The binder covers a mostly helical surface of a DUF3597 domain-containing protein from Chloroflexota, where charged side chains surround an exposed isoleucine and a short run of small residues. It is a 79-residue minibinder that lays its first helix across this surface.

Target sequence: MSIFTDIFNKIIGKIKGLVPGANTISDVNLTVELDKLAKGKNLEWKTSVIDFLKLIGADSSRGNRDELAKELGVDASLESGSAAKNEALRKALFKKIAENGGNIPKALIQ

Starting binder: DEEELTEEESEVVQEAIYRVMKEYGNDPSKLRKEFRKLKKRYSKREIRSAARYLRKDNFKSPKKQALLKILEKVVEEKQ

Here is the predicted structure of the unmutated complex.
């Protein structure tokens, strides 16, 4: 089971807690639901991959992010923990989520 | 206990600074405004620590060094 699949399942779990009757990620507007989930939590999930992972209850550690970056094909030359790597990871992760039916604005992917 | 908050929290602040530089690096007025918003979210100590890492990671970029100098001045402003 991939790290991405684990993350995707955690997103679905959060959505089911917010929208009774939702079964798949495409049943909801993911951006709207994540904004609701983040309300009052001081987590900037749109700009910080660390905050995004915390928001959905996933492992936000550097080690797990490095493994996820490998799964998603992020440039291996980027230094672990650097802002450049975290930005690239966030974009790659959001792109993968969007490819799997998540409603995420193109501006967050580009 | 205190040390558990430094590294991951520093990365979050680094991400925030990095994005402001990317989005507003060509508009000094908006850049300063967005940097001031970061002072409302993060302590001066957190911002200084993150900026130190960014200066090290980007030492060959004169543009980013200049933007980080603007951040330094914003952090030291009095209200």

Structures and outcomes alike are computed rather than measured, with each effect judged by comparing predicted interfaces. All substitutions are in the binder, and each step builds on the best design so far.

## Step 1: E8K and E11S

With E8K and E11S in the first helix, the design ranks far lower, and neither is kept. Binder Glu8 had rested on target Ile50 and hydrogen-bonded to Ser60. Glu11 had formed salt bridges with target Arg62 and Arg65, hydrogen-bonded to Asn86, and lain against Ile50 and Gly81. The variant has no reliable placement, plausibly because it removes two acids from a basic patch and adds a positive charge.

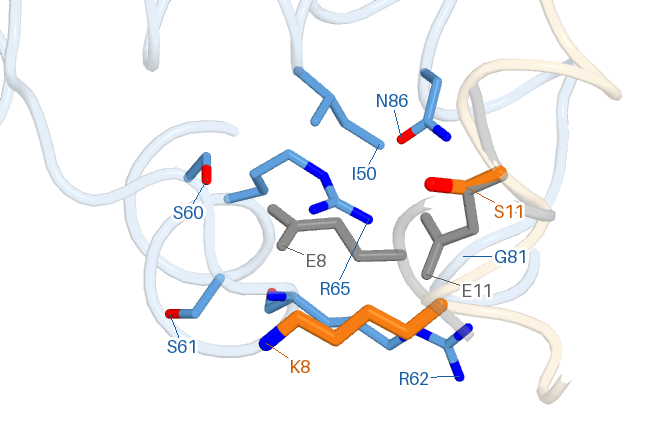
E8K and E11S overlaid on the earlier pose near target Ile50, Arg62 and Arg65, with old side chains gray, new ones orange and target residues blue. Each close-up shows one of several predicted models, with close polar atoms joined by dashes; the text counts only contacts that most of the models share.

## Step 2: T6E, E15Q, R41I and N58Q

Predicted binding is improved by T6E, E15Q, R41I and N58Q, and all four carry forward. In the first helix, binder Glu15 had hydrogen-bonded to target Ser48 and Asn86. Gln15 instead bonds to the backbone of Thr47, Val49 and Asn86, and also to Glu87, which binder Arg19 now leans against.

In the second helix, Ile41 still touches target Glu44 but gives up the arginine's salt bridge to it and hydrogen bond to Asn42. Binder positions 6 and 58 make no steady contact before or after. The glutamine's network is an appealing explanation, but this step alone cannot assign credit.

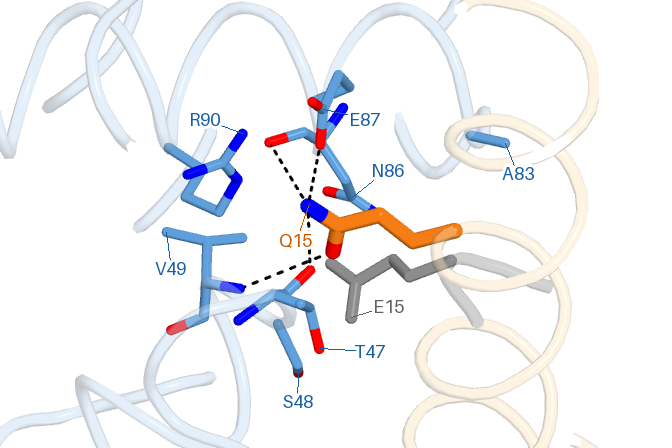
E15Q among target Thr47, Val49, Asn86 and Glu87.

## Step 3: Q15E

Reversing one substitution with Q15E sends the design far lower, so Gln15 stays. The glutamate gains a salt bridge to target Arg90 and a bond to the backbone of Glu87, while binder Gln58 comes to touch target Ser82. However, the backbone bonds to Thr47, Val49 and Asn86 disappear, and the new charge sits close to that of Glu87. An amide can both donate and accept hydrogen bonds, whereas a carboxylate only accepts, which probably explains the preference.

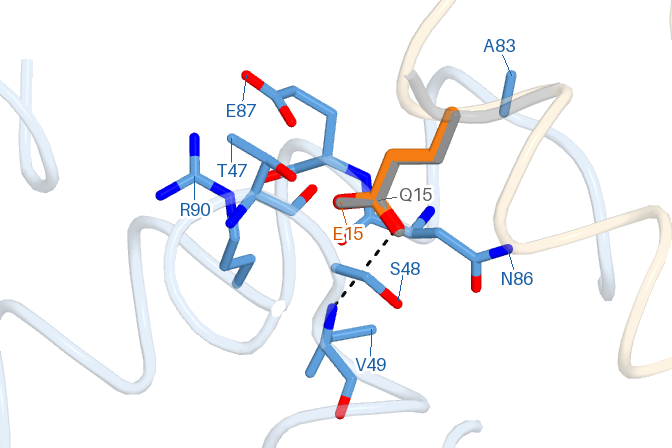
Q15E with target Thr47, Val49, Asn86, Glu87 and Arg90.

## Step 4: Y18R and L54Y

Y18R and L54Y greatly reduce predicted binding and are dropped. Binder Tyr18, in the first helix, had covered target Ala83, Ala84 and Glu87, while Leu54 in the third helix only grazed Ala83. The variant's position on the target is uncertain. Arginine may cover the small alanines less well than a flat ring does, or the larger residue at 54 may crowd the site.

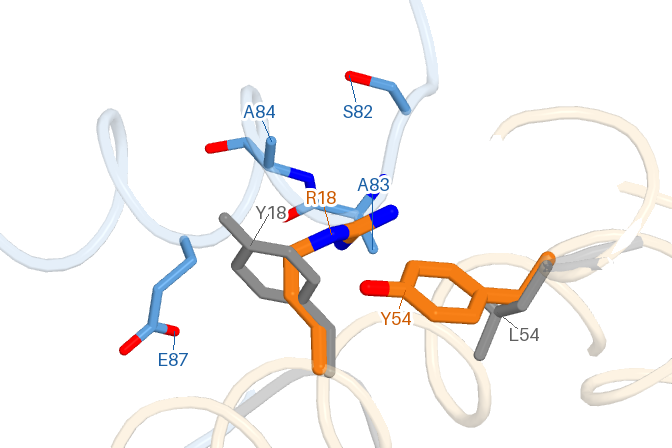
Y18R and L54Y overlaid on the earlier pose beside target Ala83, Ala84 and Glu87.

## Step 5: E8S, E11Y, Q15S and D57E

The combination of E8S, E11Y, Q15S and D57E ranks far lower and is discarded. In the best design so far, binder Glu8 pairs with target Lys54 and Arg65, Glu11 holds both arginines, and Gln15 reaches the target backbone. Asp57, in the third helix, has no steady partner. No dependable complex emerges, probably because three polar anchors are replaced at once.

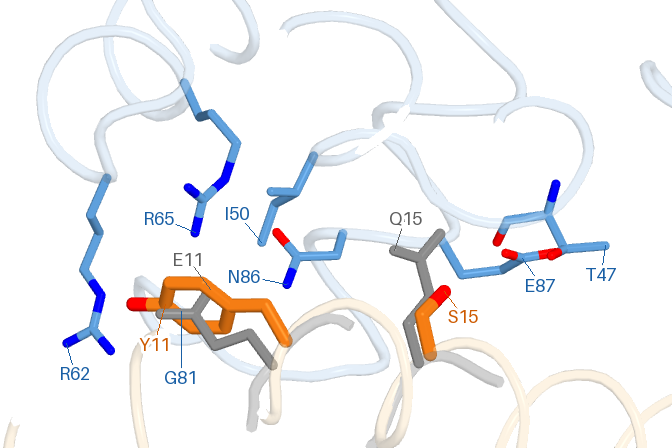
E11Y and Q15S overlaid on the earlier pose near target Arg62, Arg65, Asn86 and Glu87.

## Step 6: E8T

On its own, E8T reduces predicted binding, and Glu8 is retained. The binder's glutamate had lain on target Ile50, bridged to Lys54 and Arg65, and hydrogen-bonded to Ser60. Threonine merely brushes Ile50, Arg62 and Arg65. It appears too short for these partners and has no charge to offer them.

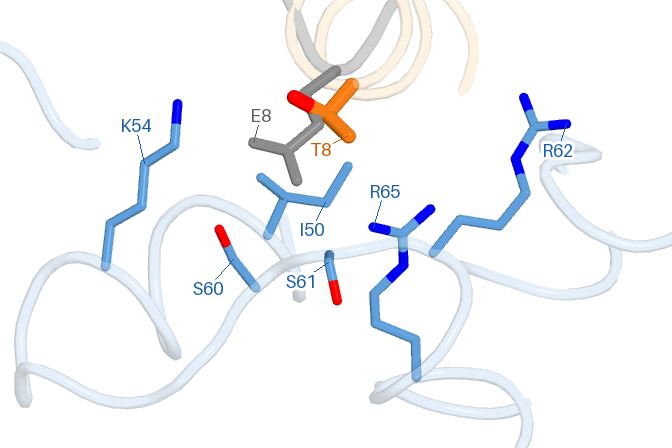
E8T near target Ile50, Lys54, Ser60, Arg62 and Arg65.

## Step 7: R19Y

R19Y, in the first helix, ranks lower and is set aside. Binder Arg19 had rested against target Thr47 and Glu87, though close to the like charge of Arg90. Tyrosine removes that repulsion but makes only glancing contact with Glu87 and Arg90. The reach of a long, flexible side chain, and its attraction to Glu87, seem to outweigh the nearby positive charge.

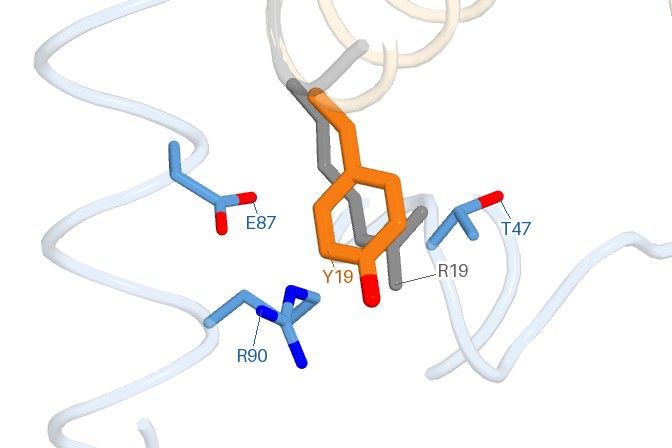
R19Y beside target Thr47, Glu87 and Arg90.

## Step 8: E11R

The single substitution E11R ranks far lower, leaving Glu11 in place. It puts a positive charge where the binder's glutamate had bridged target Arg62 and Arg65 and bonded to Asn86, and the prediction no longer settles on a binding arrangement. This isolates position 11 as sensitive, most likely through lost salt bridges and repulsion from the two arginines.

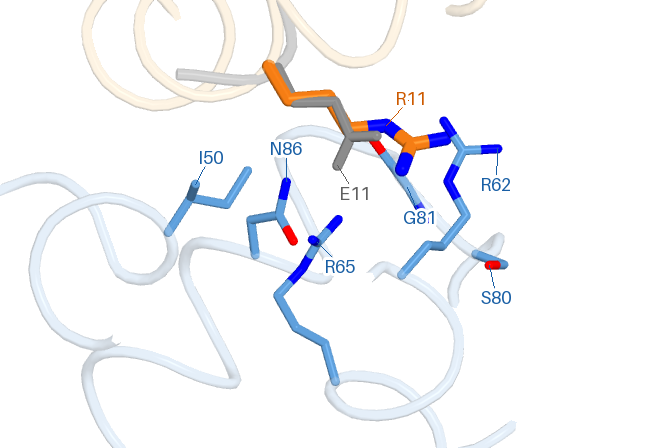
E11R overlaid on the earlier pose near target Arg62, Arg65 and Asn86.

## Step 9: D1S

With D1S the design ranks higher and becomes the best so far. Neither aspartate nor serine, at the binder's N-terminal tip, touches the target steadily, so the contacts do not explain the gain.

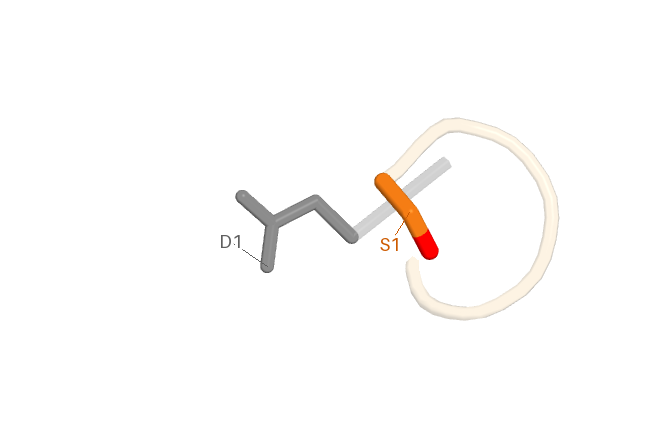
D1S, with no target residue close enough to draw.

## Step 10: Y42F

Predicted binding is sharply reduced by Y42F, which is not adopted. Binder Tyr42, in the loop after the second helix, had only skimmed target Glu44, and phenylalanine makes no steady contact. Elsewhere, binder Glu8 gains contact with target Ser60. These small shifts do not account for so large a drop; the hydroxyl might support the binder's own structure.

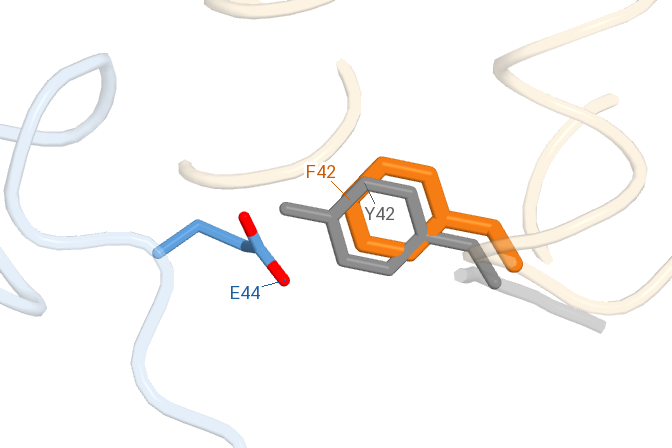
Y42F near target Glu44.

## Step 11: E7D, E11Q, Q15L and D57L

Together, E7D, E11Q, Q15L and D57L rank far lower, and none survives. Binder Glu7, in the first helix, had a salt bridge to target Arg62, and Asp57 lay near the like charge of target Glu79. The variant cannot be placed with confidence. Any relief at position 57 is presumably outweighed by shortening Glu7, neutralizing Glu11 and replacing Gln15 with a side chain unable to hydrogen-bond.

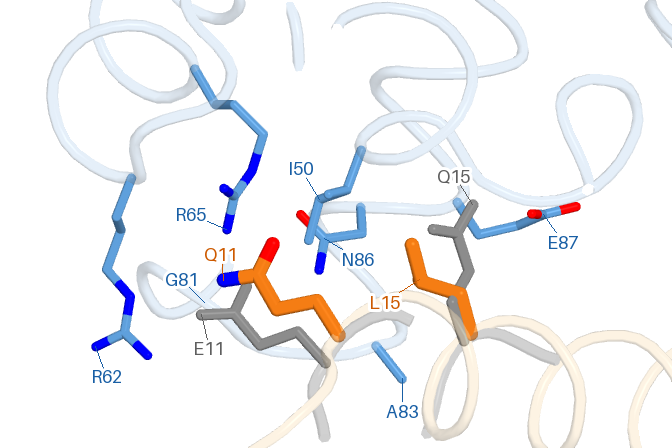
E11Q and Q15L overlaid on the earlier pose near target Arg62, Arg65, Asn86 and Glu87.

## Step 12: Q15I and Y18M

Q15I and Y18M leave predicted binding much reduced, so both are rejected. The predicted arrangement is too uncertain to give new contacts. Isoleucine cannot supply the bonds that binder Gln15 made to the target backbone, and methionine lacks the broad ring that Tyr18 laid over target Ala83 and Ala84. Either loss could be responsible.

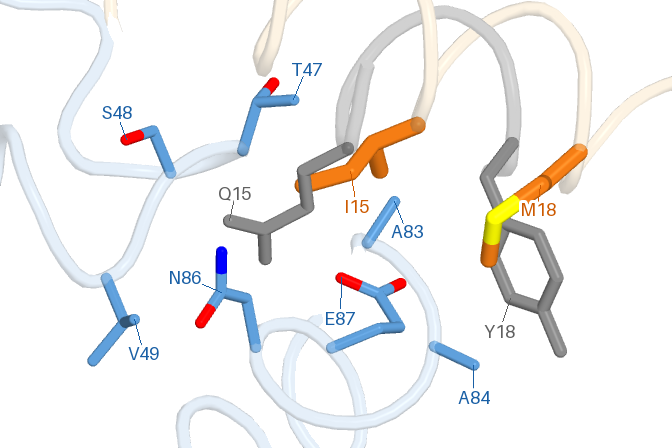
Q15I and Y18M with target Thr47, Val49, Ala83, Ala84, Asn86 and Glu87.

## Step 13: Y18L and R19M

A design carrying Y18L and R19M ranks far lower and goes no further. Both original binder residues had pressed against target Glu87, with Arg19 also forming a salt bridge to it in the best design so far. The variant finds no trustworthy fit, suggesting that hydrophobic bulk alone cannot replace the ring and the charge together.

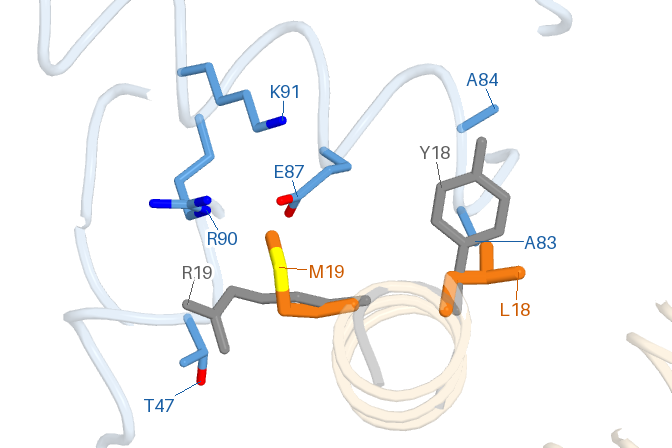
Y18L and R19M overlaid on the earlier pose near target Thr47, Ala83, Ala84 and Glu87.

## Step 14: E11D, R19Q, L54M and D57E

The ranking falls far lower with E11D, R19Q, L54M and D57E, and the set is dropped. How the variant would sit is unresolved. Binder Asp11 keeps the negative charge but may be too short to engage target Arg62, Arg65 and Asn86 together, while Gln19 cannot form a salt bridge with Glu87. Positions 54 and 57 had little contact to lose, but their effects cannot be separated from the rest.

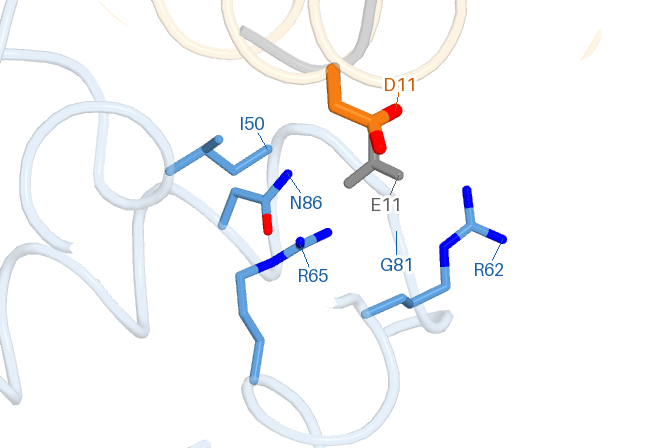
E11D overlaid on the earlier pose near target Arg62, Arg65 and Asn86.

## Step 15: K22E and E23K

Swapping neighboring charges in the first helix with K22E and E23K improves predicted binding, and both are kept. Binder Lys22 had faced the like charge of target Lys91; Glu22 forms a salt bridge with it, although it also lies near Glu87. Position 23 goes from no steady contact to a light touch on target Ala107. Turning repulsion into attraction at Lys91 is the likelier cause, though neither substitution is tested alone.

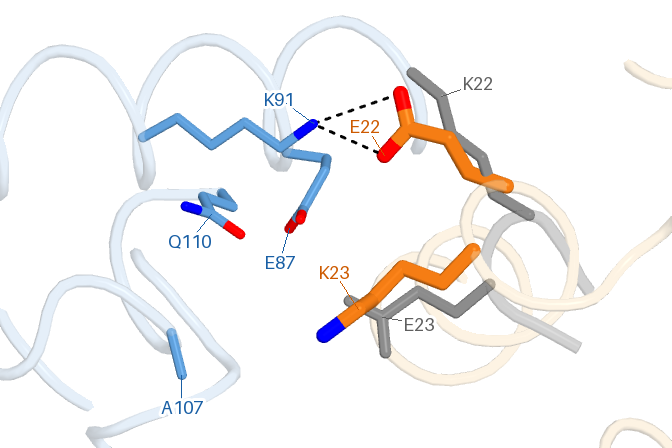
K22E and E23K with target Glu87, Lys91 and Ala107.

## Step 16: E11Q and R19E

E11Q and R19E rank far lower, and the best design so far stands. No credible docked structure results. Binder Gln11 keeps the glutamate's length but loses the charge that paired with target Arg62 and Arg65. Glu19 might attract target Arg90, but it would repel Glu87, the arginine's former partner. Both changes may contribute.

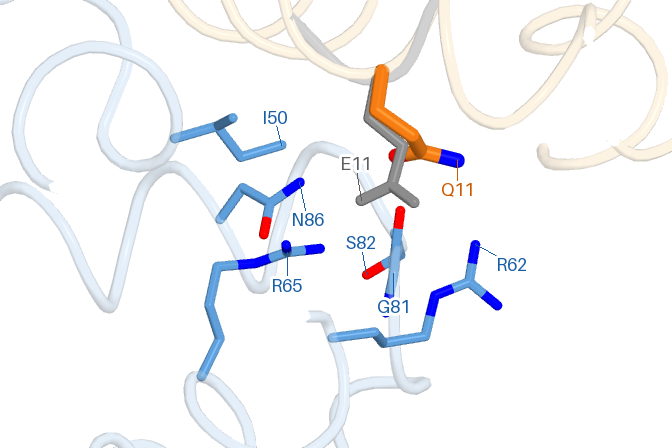
E11Q overlaid on the earlier pose near target Arg62, Arg65 and Asn86.

## The resulting design

The best design overall comes from step 15 and carries D1S, T6E, E15Q, K22E, E23K, R41I and N58Q. It ranks far higher than the start, with a confidently predicted interface.

Final binder: SEEELEEEESEVVQQAIYRVMEKYGNDPSKLRKEFRKLKKIYSKREIRSAARYLRKDQFKSPKKQALLKILEKVVEEKQ

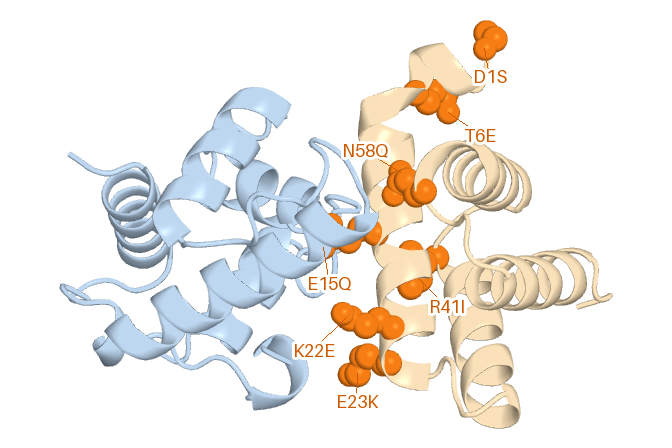
The whole final complex, with the target pale blue, the binder pale orange and side chains that differ from the start as orange spheres.

## What the target wants

The predictions favor one helix whose charges follow those of the target. At one end, binder Glu7 and Glu11 meet the target's basic patch, with Glu11 bridging Arg62 and Arg65. Glu8 bonds to target Ser60 and joins Glu11 and Val12 against Ile50. Long acidic side chains are preferred at 8 and 11: threonine at 8 and arginine at 11 each reduce predicted binding alone.

In the middle, the predictions favor glutamine at 15, able to hydrogen-bond to the backbone of target Thr47, Val49 and Asn86. Tyrosine at 18 covers target Ala83 and Ala84, although its replacements are tested only alongside other changes. Farther along, arginine at 19 suits target Glu87, and an acid at 22 appears to suit Lys91. Binder Ile41 and Gln58 add peripheral contacts with target Glu44 and with Ser82 and Ala83, respectively.

The predictions argue against removing acids from the basic patch, putting an acid at 15, or trading polar anchors for hydrophobic residues. They also favor keeping the hydroxyl of binder Tyr42, for reasons its slight contact with the target does not reveal.